The target is a bacterial glutaredoxin domain-containing protein.

Target sequence: MIRVYSKEDCAKCKNLKSILEGKGLDFEYIEDKKQLMIVASKARIMSAPVIEYQEKVYSMDDFLKVIA

Starting antibody Fv, with VH and VL each numbered sequentially: VH: EVQLVQSGAEVKKPGASVKVSCKASGYTFTSFILHWVRQAPGQGLEWIGGIRPDTGETKYRQKFQGRVTMTADTSTSTVYMELSSLRSEDTAVYYCARPPSPPLDDDPNDRQGVWGQGTLVTVSS VL: DVQVTQSPSSLSASVGDRVTITCRSSQSLLDDFGFNWLSWYLHKPGKAPQLLIYEASNRASGVPDRFSGSGSGTDFTLTISSLQPEDFATYYCMQDLGITVTFGQGTKVEIK

All structures and binding effects described here are predicted by computation, not measured in a laboratory.

## VL Asp31→Gly/Leu97→Ile

The first variant, VL Asp31→Gly/Leu97→Ile, ranks about level with the starting design, our initial reference. Both original residues, in CDR-L1 and CDR-L3 respectively, rest against target Met46. Isoleucine keeps its contact while glycine gives one up, at no apparent net cost.

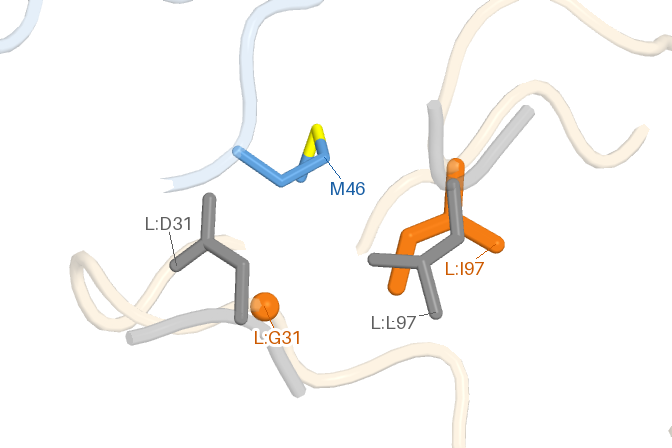
VL Asp31→Gly/Leu97→Ile beside target Met46, with old side chains in gray, new ones in orange and the target in blue. In every panel, a dashed line is a polar contact in that particular model; some don't hold up in repeat predictions, and the text doesn't count them.

## VH Asp105→Tyr

With VH Asp105→Tyr in CDR-H3, predicted binding is weaker. The aspartate lies against target Ile38 and forms a salt bridge with target Lys42. A neutral tyrosine cannot supply that charge pairing, a likely reason for the drop, although the variant's structure is too uncertain to inspect.

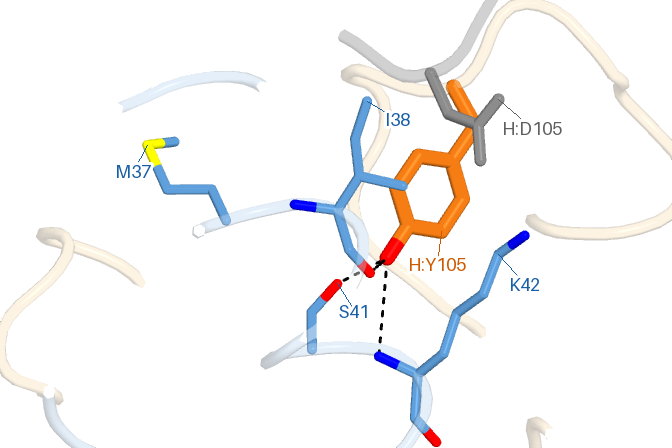
VH Asp105→Tyr with target Met37, Ile38, Ser41 and Lys42.

## VH Ile33→Glu

The CDR-H1 substitution VH Ile33→Glu ranks worse than the reference. Isoleucine touches target Ala43 and Arg44, and its backbone hydrogen-bonds to that of target Lys42. No reliable binding mode emerges for the variant. Even near an arginine, a charge may be costly where a nonpolar side chain used to fit.

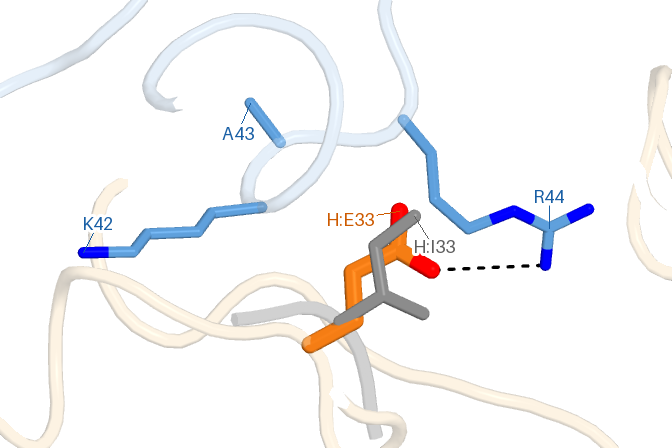
VH Ile33→Glu with target Lys42, Ala43 and Arg44.

## VH Phe32→Tyr/Leu104→Ser

Together, VH Phe32→Tyr/Leu104→Ser underperform in silico. In the reference, the CDR-H1 phenylalanine leans on target Lys42, and the CDR-H3 leucine covers target Lys34 and Ile38. Small, polar serine may sacrifice that hydrophobic cover, but the new complex cannot be modelled with confidence, and either substitution could be responsible.

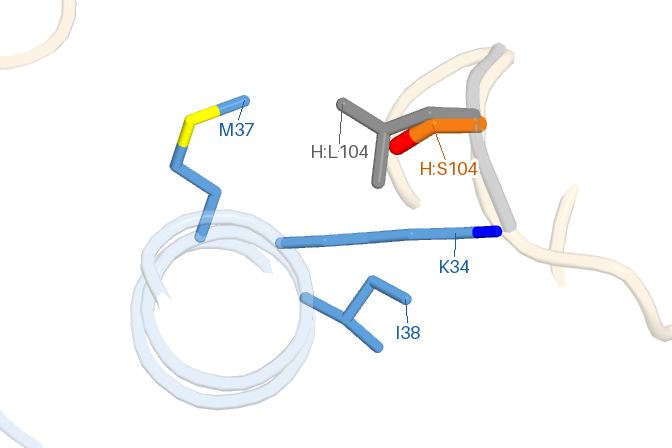
VH Leu104→Ser with target Lys34, Met37 and Ile38.

## VH Arg52→Asp

Predicted binding is far weaker with VH Arg52→Asp. This CDR-H2 arginine donates a hydrogen bond to the backbone of target Ala43, which an aspartate side chain cannot do. The charge reversal also adds an acid near VH Asp54 and Glu57. Both may matter, though there is no dependable structure to check.

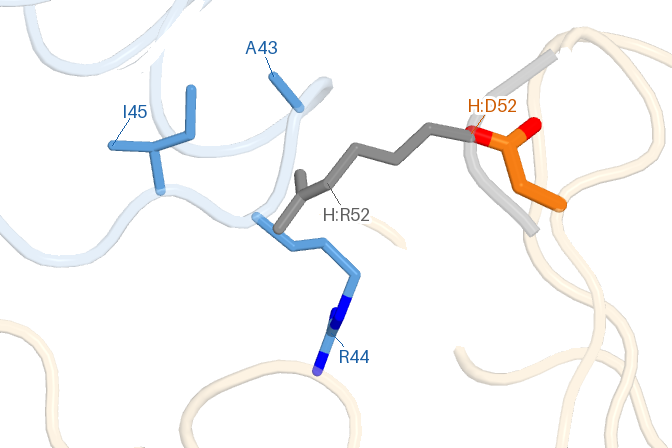
VH Arg52→Asp with target Ala43, Arg44 and Ile45.

## VH Ser31→Leu/VL Trp37→Ile

The predicted effect of VH Ser31→Leu/VL Trp37→Ile is negative. VH position 31, in CDR-H1, only grazes target Lys42 and Ala43 with either residue. The CDR-L1 tryptophan, however, spans target Ser41, Arg44 and Met46, whereas isoleucine just brushes Arg44.

Elsewhere, VL Asp32 gains contact with target Met46, but VH Ile33 loses its backbone hydrogen bond, VH Asp105 leaves target Ile38, and VH Asp106 loses its salt bridge to target Lys34. Removing the broad ring is the likelier cause, though it is not tested alone.

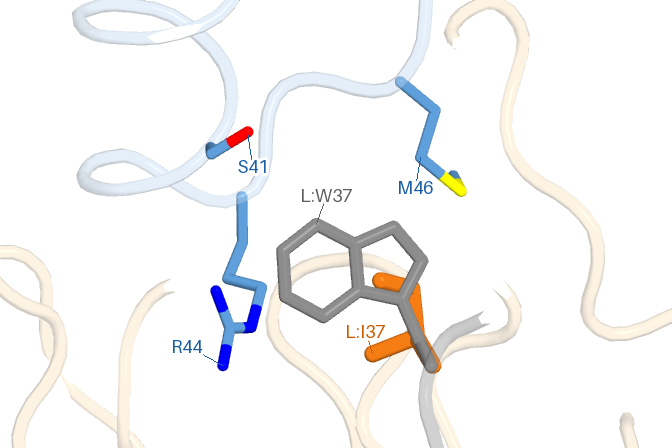
VL Trp37→Ile with target Ser41, Arg44 and Met46.

## VH Arg52→Gly

VH Arg52→Gly ranks worse. The hydrogen bond to target Ala43 disappears, and glycine makes no lasting contact in its place. The penalty is smaller than with aspartate, suggesting that losing arginine is one cost and introducing a negative charge another.

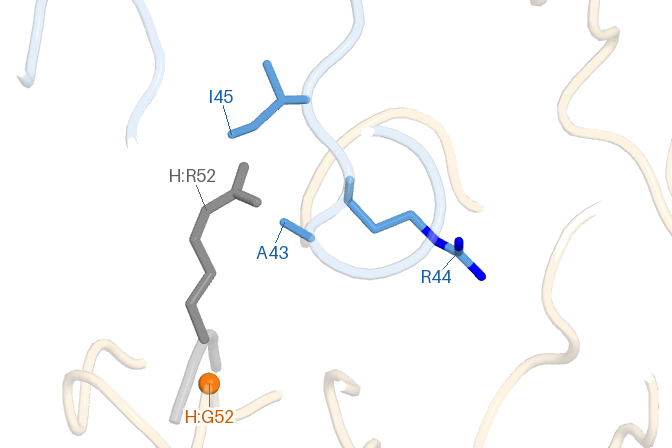
VH Arg52→Gly with target Ala43, Arg44 and Ile45.

## VL Thr100→Pro

In CDR-L3, VL Thr100→Pro leaves predicted binding essentially unchanged, and the reference stays. Neither residue holds a contact with the target, but others shift. VH Arg52 moves its hydrogen bond from target Ala43 to Val57, VL Phe33 trades target Met46 for Lys7, and VL Asp96 replaces VH Pro99 against target Arg44. These exchanges appear to balance out.

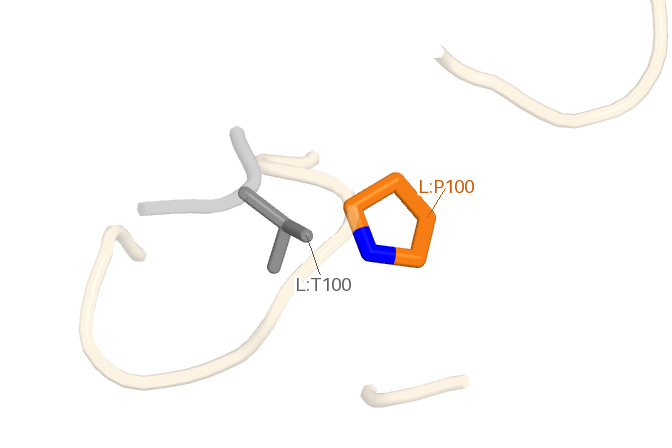
VL Thr100→Pro, with no target residue near enough to show.

## VH Phe32→Tyr/Leu104→Gly

The variant VH Phe32→Tyr/Leu104→Gly underperforms the reference in silico. Tyrosine preserves the contact with target Lys42, but glycine hardly reaches target Lys34 and Ile38, and the VH Ile33 backbone hydrogen bond is lost. Missing leucine bulk would explain both this result and the serine one, although the shared tyrosine cannot be ruled out.

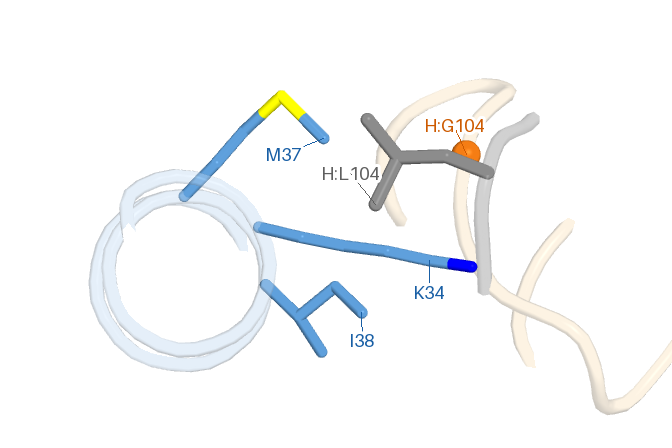
VH Leu104→Gly with target Lys34, Met37 and Ile38.

## VH Ser31→Tyr/VL Gly98→Tyr

Combining VH Ser31→Tyr/VL Gly98→Tyr weakens predicted binding. The serine skims target Lys42 and Ala43, and the CDR-L3 glycine skims target Arg44 and Met46. There may be too little room for a ring at one or both sites, but the variant's placement is too uncertain to tell.

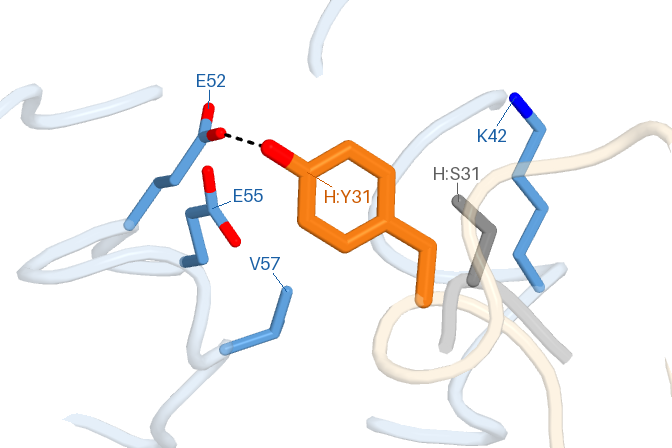
VH Ser31→Tyr with target Lys42, Glu52, Glu55 and Val57.

## VL Leu97→Met

VL Leu97→Met outperforms the starting design in silico and becomes the reference. Like leucine and isoleucine, methionine sits against target Met46. Its flexible, unbranched chain may fit that neighbour more closely, though the contacts alone do not explain the gain. The VH Ile33 backbone hydrogen bond is lost here too, so it appears dispensable.

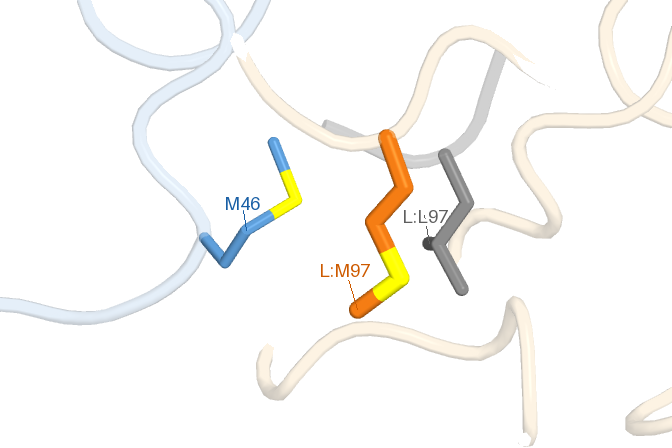
VL Leu97→Met with target Met46.

## VH Pro99→Leu/Ser101→Ala

Adding VH Pro99→Leu/Ser101→Ala makes predicted binding stronger, and both join VL Met97 in the reference. Proline lay against target Arg44, which leucine only brushes. Alanine, like serine, lightly touches target Ser41 and Lys42, and now grazes Arg44 too. Such faint contacts do not account for the improvement; one or both substitutions may help CDR-H3 adopt a favorable shape.

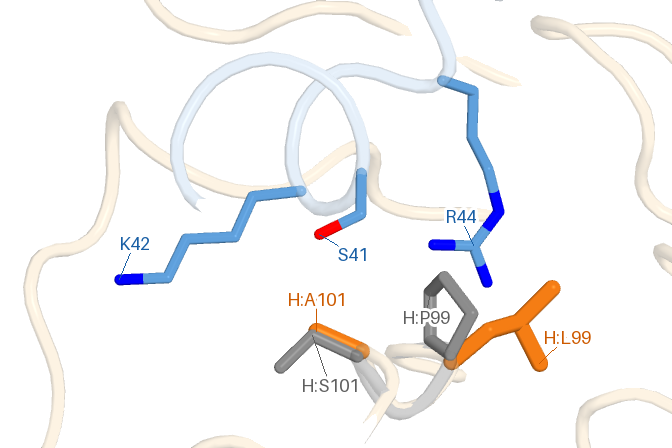
VH Pro99→Leu/Ser101→Ala with target Ser41, Lys42 and Arg44.

## VH Leu104→Asp/VL Phe33→Leu

Against the updated reference, VH Leu104→Asp/VL Phe33→Leu ranks far worse. VH Leu104 by now covers target Met37 and Ile38, which aspartate scarcely touches. VL Phe33, in CDR-L1, nestles among target Leu36, Met37, Ala40, Met46, Ser47 and Ala48; leucine retains only Leu36 and Ser47, adding Lys7.

VH Asp106 regains its salt bridge to target Lys34, but that apparently cannot offset the lost hydrophobic packing. How the penalty divides between the substitutions is unknown.

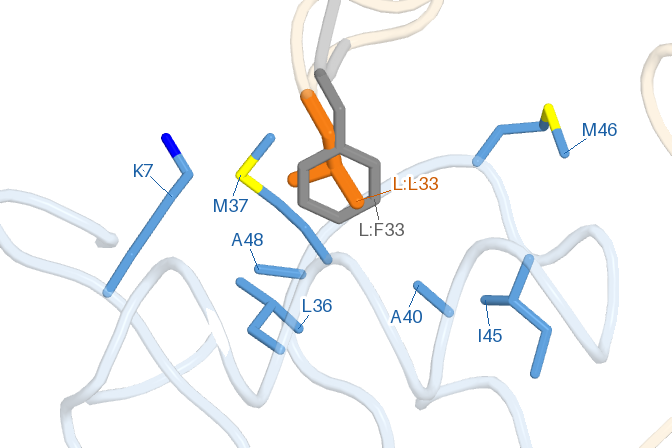
VL Phe33→Leu with target Lys7, Leu36, Met37, Ala40, Ile45, Met46 and Ala48.

## VH Ile33→Leu/Arg52→Tyr

For VH Ile33→Leu/Arg52→Tyr, the predicted effect is strongly negative. The original residues contact target Arg44 and the backbone of target Ala43 respectively, and their replacements yield no trustworthy complex. The other VH Arg52 variants point to the missing arginine, though leucine's different branching may contribute.

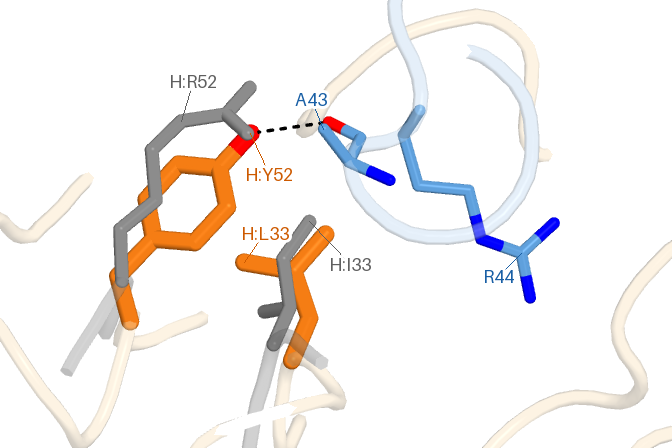
VH Ile33→Leu/Arg52→Tyr with target Ala43 and Arg44.

## VH Ser31→Thr

VH Ser31→Thr ranks about the same as the reference and is not carried forward. Threonine, like serine, makes only glancing contact with target Lys42 and Ala43, so its extra methyl group seems to have little to do.

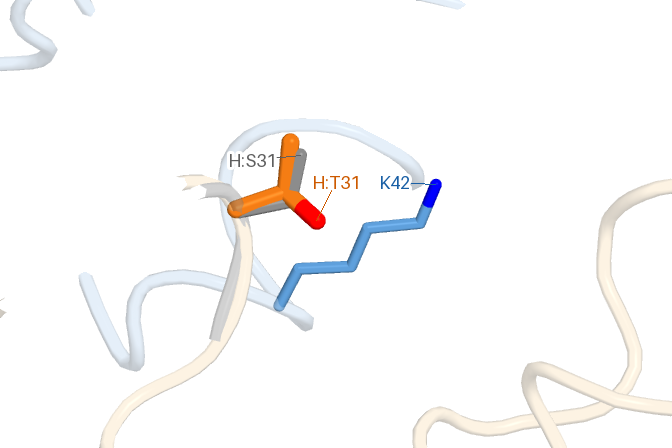
VH Ser31→Thr with target Lys42.

## VH Asp105→Trp

With VH Asp105→Trp, predicted binding is much weaker. Tryptophan settles against target Ser41, abandoning the target Ile38 contact and Lys42 salt bridge, while VH Thr55 leaves target Tyr58. Along with the tyrosine variant, this suggests that aromatic bulk is a poor replacement for a compact negative charge here.

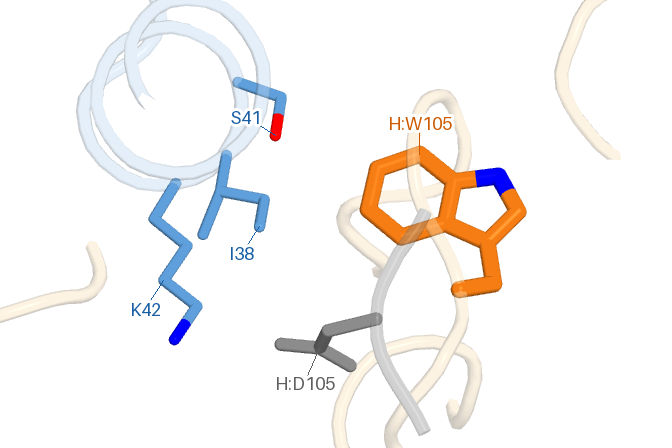
VH Asp105→Trp with target Ile38, Ser41 and Lys42.

## VL Phe33→Trp

VL Phe33→Trp underperforms by a wide margin in silico. Tryptophan keeps target Leu36, Met37, Ala40 and Ser47 but loses Met46 and Ala48. Next door, VL Asp31 parts from target Met46, and VL Asp32 loses its backbone hydrogen bond with that residue and its contact with target Ser47. The larger ring probably pushes CDR-L1 away from this target loop.

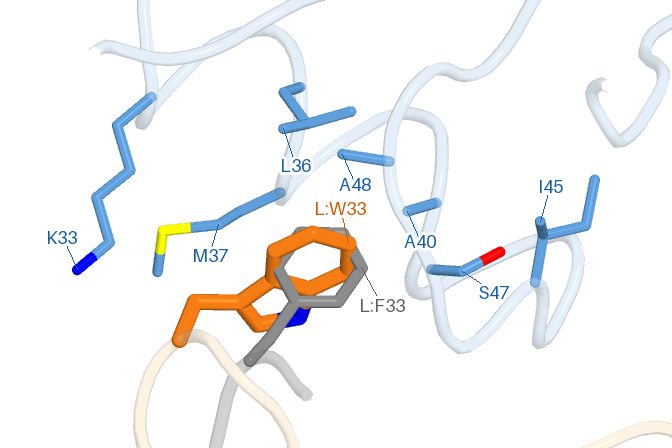
VL Phe33→Trp with target Lys33, Leu36, Met37, Ala40, Ile45, Ser47 and Ala48.

## What this target wants

The best design carries VH Pro99→Leu/Ser101→Ala and VL Leu97→Met. It ranks far better than the start, with a confidently predicted interface.

Final sequence: VH: EVQLVQSGAEVKKPGASVKVSCKASGYTFTSFILHWVRQAPGQGLEWIGGIRPDTGETKYRQKFQGRVTMTADTSTSTVYMELSSLRSEDTAVYYCARLPAPPLDDDPNDRQGVWGQGTLVTVSS VL: DVQVTQSPSSLSASVGDRVTITCRSSQSLLDDFGFNWLSWYLHKPGKAPQLLIYEASNRASGVPDRFSGSGSGTDFTLTISSLQPEDFATYYCMQDMGITVTFGQGTKVEIK

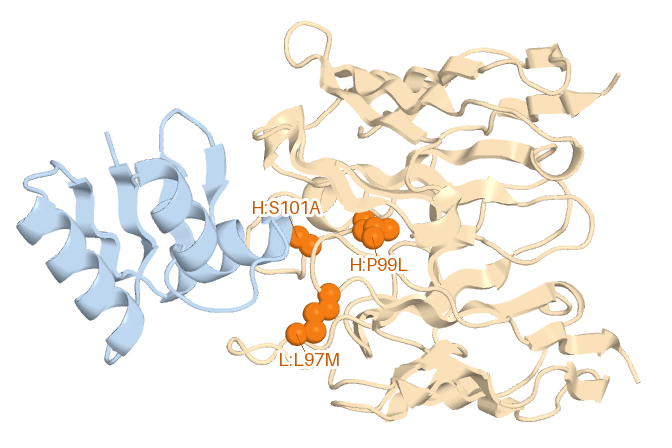
The final complex, with the target in pale blue, the binder in pale orange and side chains that differ from the start as orange spheres.

The predictions favor well-fitted hydrophobic side chains over the target helix around Met37 and the following loop around Met46. That means phenylalanine at VL 33, methionine at VL 97 and, judging from paired substitutions, tryptophan at VL 37 and leucine at VH 104. VH Leu99 and Ala101 are favored as a pair despite little direct contact.

They also favor specific polar partners. VH Asp105 and Asp110 pair with target Lys42, VL Asp96 pairs with target Arg44, and VH Arg52 hydrogen-bonds to the target backbone, though of these only VH 52 and 105 were varied.

The changes to avoid, by these predictions, are replacing VH Arg52, putting aromatics at VH 105 or glutamate at VH 33, and enlarging VL Phe33. Trimming the large hydrophobic contact residues also looks unfavorable.